Antibody mutations against bacterial ribosomal protein bL21

The antibody Fv covers a patch of bL21, a protein of the large ribosomal subunit, where strands bearing hydrophobic and polar side chains meet an aspartate-rich loop.

Target sequence: MHAIFKTGGKQYRVKAGDEFNVEKLADAEAGSEITFDSVLAVGDGDDIAVGQPLVEGATVKATVVDNHRGPKIIVFKKKRRKKYRKKQGHRQSFTRIRITDVVAG

Starting Fv: VH: QVQLQQSGPEDVKPGASVKISCKASGYSESEDPLYWNWVKQSPGKGLEWLAHIFFSEFIDYNPSLKSRATLTVDKSSSTVYLELRSLTSEDSSVYYCARRAQLRGHMYMAYWGQGTTVTVSS VL: DIVMTQTPSSLPVSLGDQASISCRSSQSLLNRNGDNKLEWYLQKPGQSPKLLIYKASNRYSGVPDRFSGSGSGTDFTLKISRVEAEDLGIYYCFQSYEDTFTFGAGTKLELK

A model of the two together, with the target as the first chain:
């Protein structure tokens, strides 16, 4: 049983036991369970139910493993006053999840 | 009815890369998702399934196939590409594309390209 | 990886004979829906493969009824009740049970 679901603007093909990072999920704490209902496709092998755009009743269940942030990126600037430009640091936030179940609709 | 037209024959040297195209025409152009499959047949040998691409981004490879291959889809032209890198004489084969799509509730490879011959010679 | 074992590798026949080709899989091809994810393909000389049978026993559109598929789980058979000249070529079984697919090694149906 596998599914394709969408979260954080990205698509993921998953099966139970898979573990990976997604865009940070609000209010997700380690050990909690999350259910995704934005399921685009669900199936076994090539037996696929495809949504229009979502598969009704299908869900992907996961456990939150942790939340973390990527490294900070710092951009150096030129020293001339008139040519001084800077770019702010950015750190991308992630939530690591482990898929526990794929439920067909 | 879907028709699959593959790019012409390739004669290349060991270590080179080749990129083969397969273009679909007909009524199934807008069907999603489609499994675009690549199948290899060495001279005098049987069929060997190589890989497929699904949802224009998810690829499954035959476990015997190392990461020497890249599958891509151009949706606007209904064309799939197989790129093979670091070619050896063992890659000399006919390469077929085949579309695996749901038709009348069934999934199967009813539509095959004509094949593309790749010859790797010193 | 699912291994598909075809027997025989070569099957000499006379026109009008019955022919029987066996395919065994290393694990069951029966899915949750009760479908056997096994297909049969014929490749005639100089041609692309053509679909004959899907889900172990269903004939594809336009396939003559002298072709029949049977079996379930790990053991499958393709039968041709009366071989015609157009049936000569190489027959492959194929599994689509997993997300990676496998052909059998092929059975060459040829004249004696």

The strands present I4, Q11, Y12, R13 and L40, while the loop offers D44, G45, D46, D47, I48 and V50. Antibody residues are prefixed VH or VL and numbered sequentially along each chain; unprefixed residues are the target's. Every structure and binding verdict here is predicted, and none is measured. Each candidate is built on and compared with the template, the best design so far.

1. What does VH Y35V + VH E57D + VH F58I do? VH Y35 rests against I48, VH E57 hydrogen-bonds to Q11, and VH F58 lies across I4, Q11, Y12 and R13. Predicted affinity falls sharply, and no reliable binding pose emerges. All three side chains shrink, so they may no longer reach their partners.

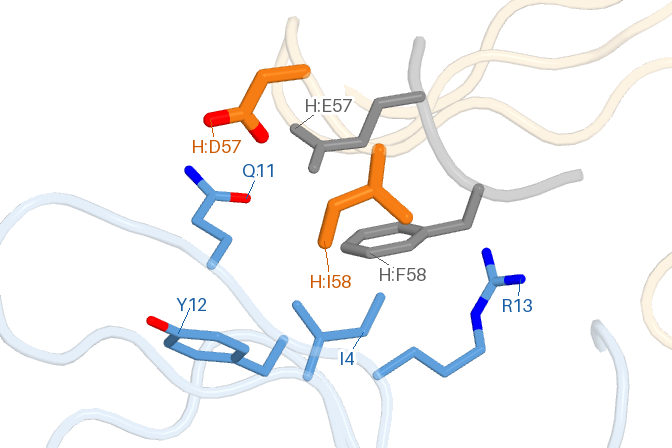
VH F58I and VH E57D beside I4, Q11, Y12 and R13, with old side chains gray, new ones orange and target residues blue. The close-ups each come from a single predicted structure, whose polar contacts are dashed; the description keeps to bonds found in a majority of the models.

2. How does VH R100M + VL R32V + VL Y97S fare? VH R100 forms a salt bridge with D46, VL R32 pairs with D44 and touches M1, and VL Y97 grazes D44 and G45. The candidate ranks far worse, with its placement uncertain. Removing positive charges that face an acidic loop is a plausible cause.

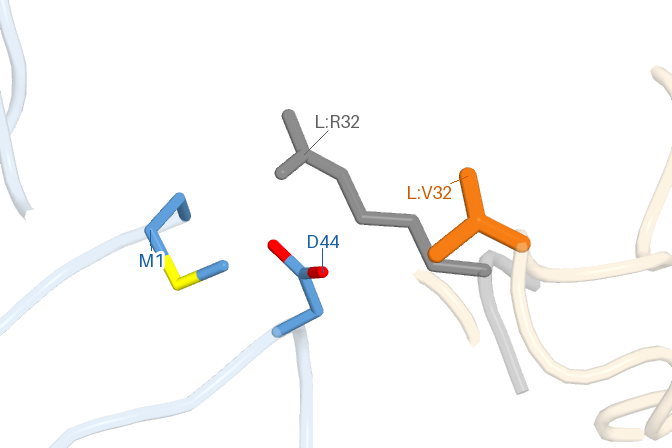
VL R32V overlaid on the template's pose, with M1 and D44.

3. What follows from VH P33K + VH D60E + VL D99I? VH P33 sits against V50, VH D60 pairs with R13, and VL D99 brushes G45. The set is predicted to be very damaging and gives no dependable pose. Lysine may suit the hydrophobic V50 poorly, and glutamate's extra length could misalign the salt bridge.

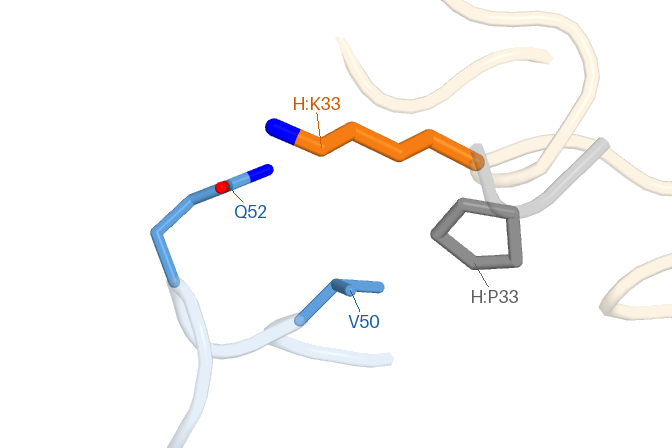
VH P33K with V50 and Q52.

4. What about VH F55Y + VL Y97W + VL E98D? VH F55 nestles against I4 and L40, while VL Y97 and VL E98 skim the loop around G45. By the model, this candidate is much less likely to bind, and its position is unresolved. The substitutions look conservative, but a hydroxyl may be costly in a hydrophobic patch, and tryptophan may crowd the loop.

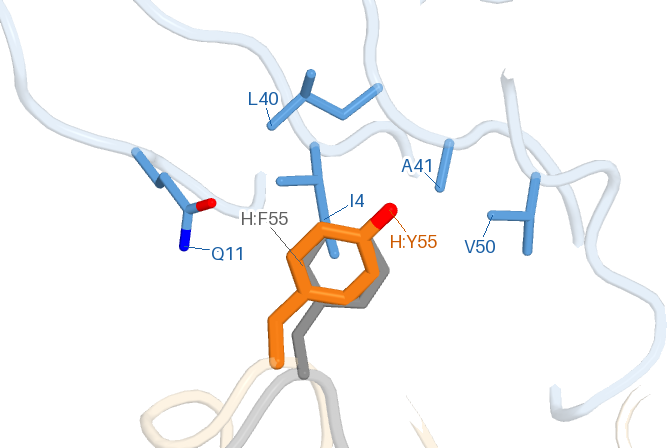
VH F55Y with I4, Q11, L40, A41 and V50.

5. Where does VH S56G + VH D60E + VH G105Y lead? Of these positions, only VH D60 has a steady partner, R13. The combination is expected to hurt badly, leaving no trustworthy pose. VH D60E has now appeared in two poor candidates, although adding or removing glycine could also reshape the antibody's loops.

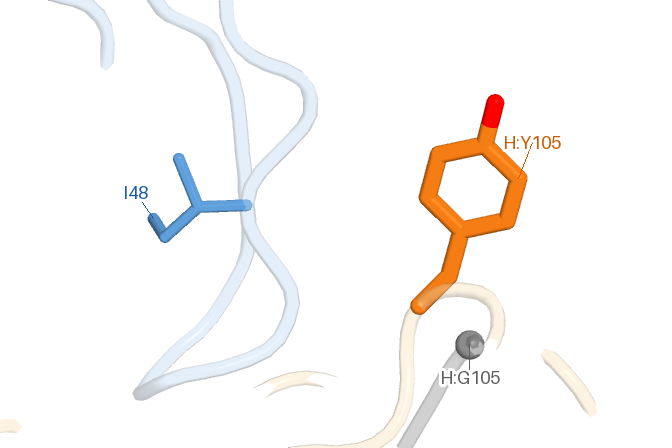
VH G105Y overlaid on the template's pose, with I48.

6. What happens with VH F55L + VH A110V + VL S96G? VH F55 contacts I4 and L40, VH A110 has no steady partner, and VL S96 lightly touches G45 and D46. The candidate ranks worse, and the model cannot place it with confidence. Leucine stays hydrophobic but may cover the patch less fully than a flat ring.

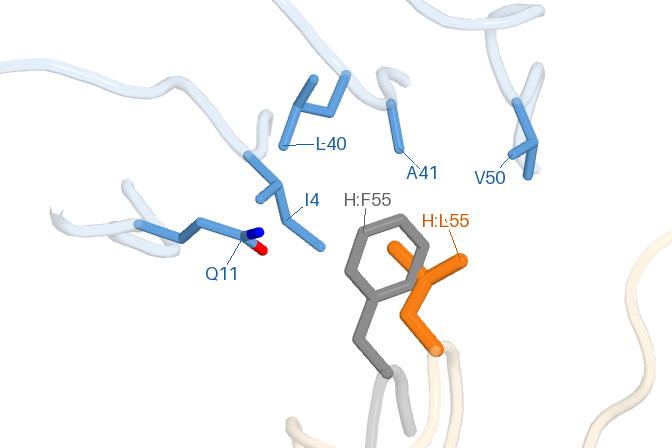
VH F55L with I4, Q11, L40, A41 and V50.

7. How does VH P33D + VH M107W + VL S96G compare? VH P33 meets V50, VH M107 leans on D46, and VL S96 grazes G45 and D46. Predicted affinity rises, and this becomes the template. VH W107 spans D46, I48 and V50 and hydrogen-bonds to the I48 backbone. VL G96 makes a backbone-to-backbone hydrogen bond with D46, while VH D33 has no steady contact. Elsewhere, the VH I59 backbone bonds to R13. The broad indole and a closer backbone fit probably contribute, though neither is tested alone.

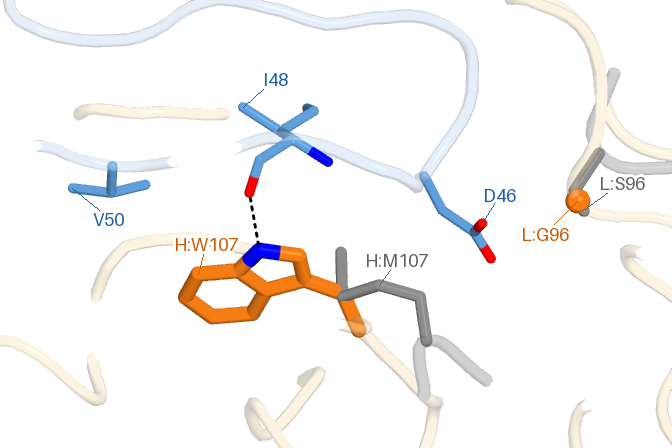
VH M107W and VL S96G with D46, I48 and V50.

8. What comes of VH Y35A + VH Q102R + VH Y108K? VH Y35 lies against I48, VH Q102 just reaches it, and VH Y108 has no steady target contact. These mutations are expected to hurt. VH A35 loses touch with the target, VH R102 only grazes V50 and Q52, and VH K108 finds no partner. VH F55 gains contact with A41, but that seemingly fails to offset the lost tyrosine packing.

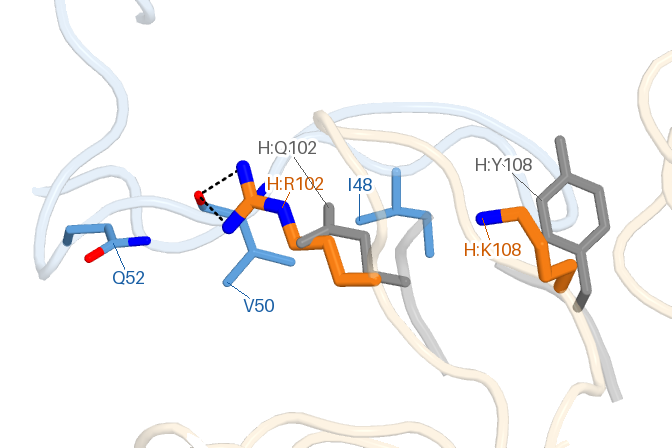
VH Q102R and VH Y108K with I48, V50 and Q52.

9. What is the effect of VH E57R + VL K37E + VL F94N? VH E57 bonds to Q11, VL K37 pairs with D46 and touches D47, and VL F94 brushes D46. Binding becomes far less likely, by the model, and no pose is convincing. Glutamate at VL 37 would probably repel both aspartates, and arginine at VH 57 may spoil the bond to Q11.

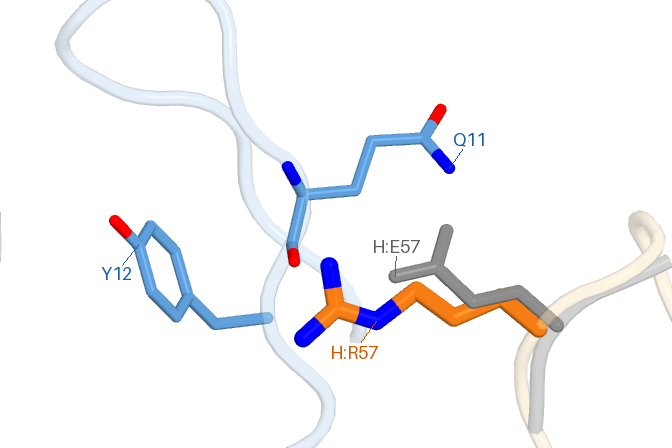
VH E57R overlaid on the template's pose, with Q11 and Y12.

10. How is VL N33K + VL K37S + VL E98T received? VL N33 skims D47, VL K37 forms a salt bridge with D46 and touches D47, and VL E98 grazes G45. The set is predicted to be advantageous and becomes the template. VL S37 hydrogen-bonds to D46 and fits against it, so a salt bridge from this position appears dispensable. VL K33 and VL T98 touch the loop only lightly, and VL D35 no longer sits close to D47. Less repulsion between acids may be part of the gain.

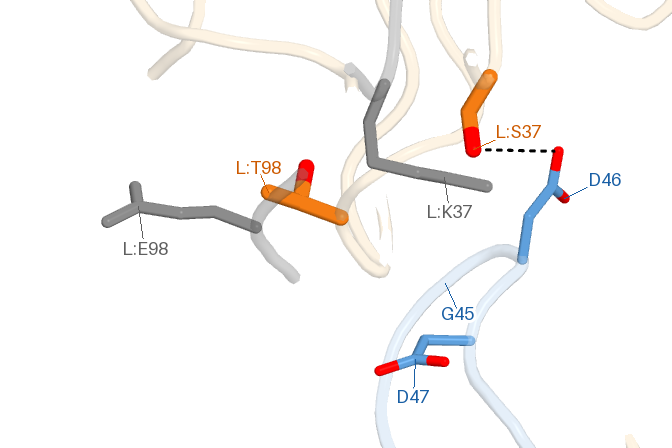
VL K37S and VL E98T with G45, D46 and D47.

11. What does VH Y35A + VH S56V + VL D99Y bring? VH Y35 now only brushes G45 and I48, VH S56 has no steady partner, and VL D99 bonds to the G45 backbone near the like-charged D44. The candidate ranks far worse, without a credible pose. Losing that bond and adding bulk may outweigh any relief of repulsion, and VH Y35A is again a suspect.

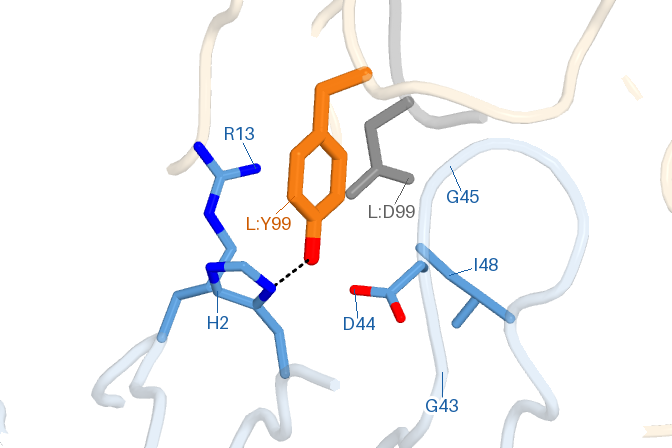
VL D99Y with H2, R13, G43, D44, G45 and I48.

12. And VH S56V + VH E57G + VH Y108K? VH E57 hydrogen-bonds to Q11, and the other two make no steady target contact. Predicted affinity drops steeply. VH G57 loses the bond and VH W107 slips off V50, although VH V56 now meets I4 and Q11 and VL D99 pairs with R13. VH K108 remains unengaged. The lost contacts may matter more than the new ones, or glycine may loosen the antibody loop.

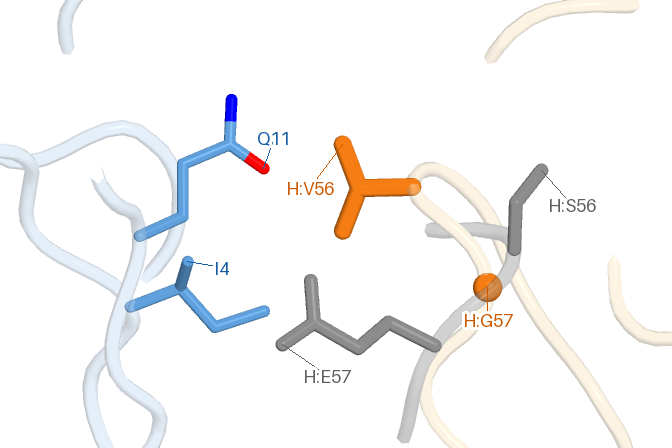
VH S56V and VH E57G with I4 and Q11.

13. What results from VH Y35L + VH F58M + VL G96F? VH Y35 grazes G45 and I48, VH F58 covers I4 and Q11 through R13, and VL G96 bonds backbone to backbone with D46. The mutations are expected to hurt greatly, and the pose is left in doubt. Flexible methionine may be a poor substitute for a ring, while bulk at VL 96 could push D46 away.

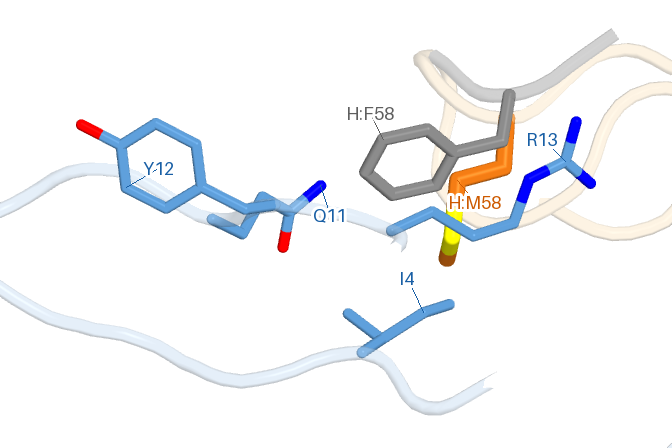
VH F58M overlaid on the template's pose, with I4, Q11, Y12 and R13.

14. How does VH F55I + VH F58Y + VL G96R turn out? VH F55 contacts I4, L40, A41 and V50, and its backbone bonds to Q11. VH F58 covers I4 and Q11 through R13, and VL G96 bonds to the D46 backbone. The set is predicted to be severely damaging, with no secure placement. Both phenylalanine sites may be selective for shape, and arginine may be too large for VL 96 despite its complementary charge.

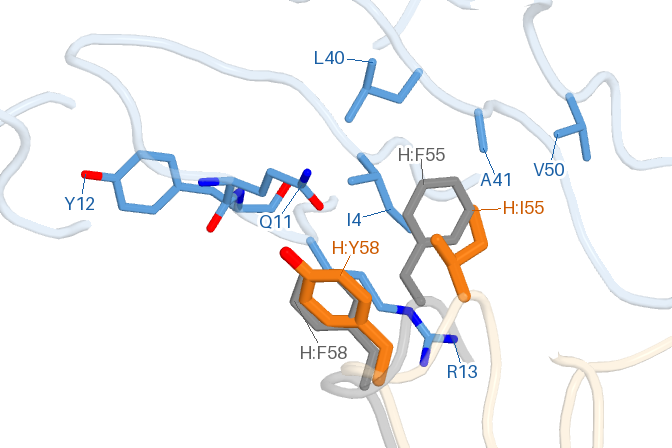
VH F58Y and VH F55I with I4, Q11, Y12, R13, L40, A41 and V50.

15. What changes with VH E29I + VH S56V + VH H106S? None of the original residues contacts the target steadily. This candidate ranks better and becomes the template. The new residues make no steady contact either, so any effect is presumably indirect. VH L34 now meets I48, and VH Y35 settles against G45 and bonds to its backbone, while VH F54 leaves I48 and VH W107 leaves V50. The contacts do not reveal which mutation is responsible.

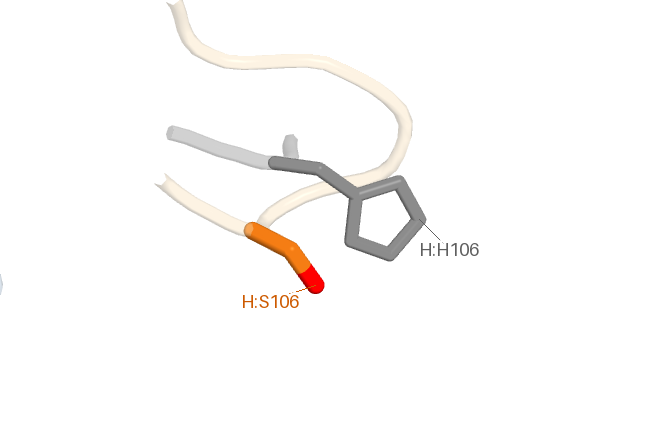
VH H106S, with no target residue close enough to be drawn.

Candidate 15 is the best overall and ranks far better than the start, with moderate confidence in its predicted interface. It carries VH E29I + P33D + S56V + H106S + M107W and VL N33K + K37S + S96G + E98T.

Final Fv: VH: QVQLQQSGPEDVKPGASVKISCKASGYSISEDDLYWNWVKQSPGKGLEWLAHIFFVEFIDYNPSLKSRATLTVDKSSSTVYLELRSLTSEDSSVYYCARRAQLRGSWYMAYWGQGTTVTVSS VL: DIVMTQTPSSLPVSLGDQASISCRSSQSLLNRKGDNSLEWYLQKPGQSPKLLIYKASNRYSGVPDRFSGSGSGTDFTLKISRVEAEDLGIYYCFQGYTDTFTFGAGTKLELK

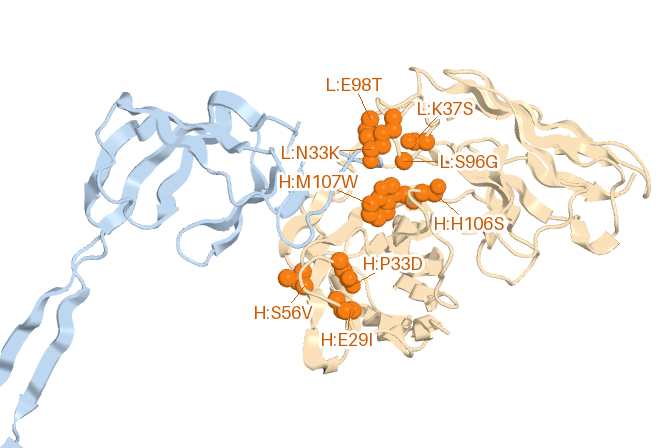
The final complex, with the target pale blue, the binder pale orange and side chains that differ from the start as orange spheres.

What, then, does this target want? On the strands, the predictions favor phenylalanines at VH 54, 55 and 58 over I4 and its neighbors, with VH E57 bonding to Q11 and VH D60 pairing with R13. On the loop, they favor VH L34, VH Y35 and VH W107 around I48. D46 is held by the positive VH R100, the small hydroxyl-bearing VL S37 and the backbones of VL G96 and D46 meeting closely. VL R32 pairs with D47, while VL D99 bridges R13 and the G45 backbone.

The predictions argue against replacing the rings at VH 35, 55 and 58, altering the acids at VH 57 and 60, stripping the arginines that face the loop, or putting an acid at VL 37 or bulk at VL 96. Because mutations always come in groups, each of these preferences remains an inference.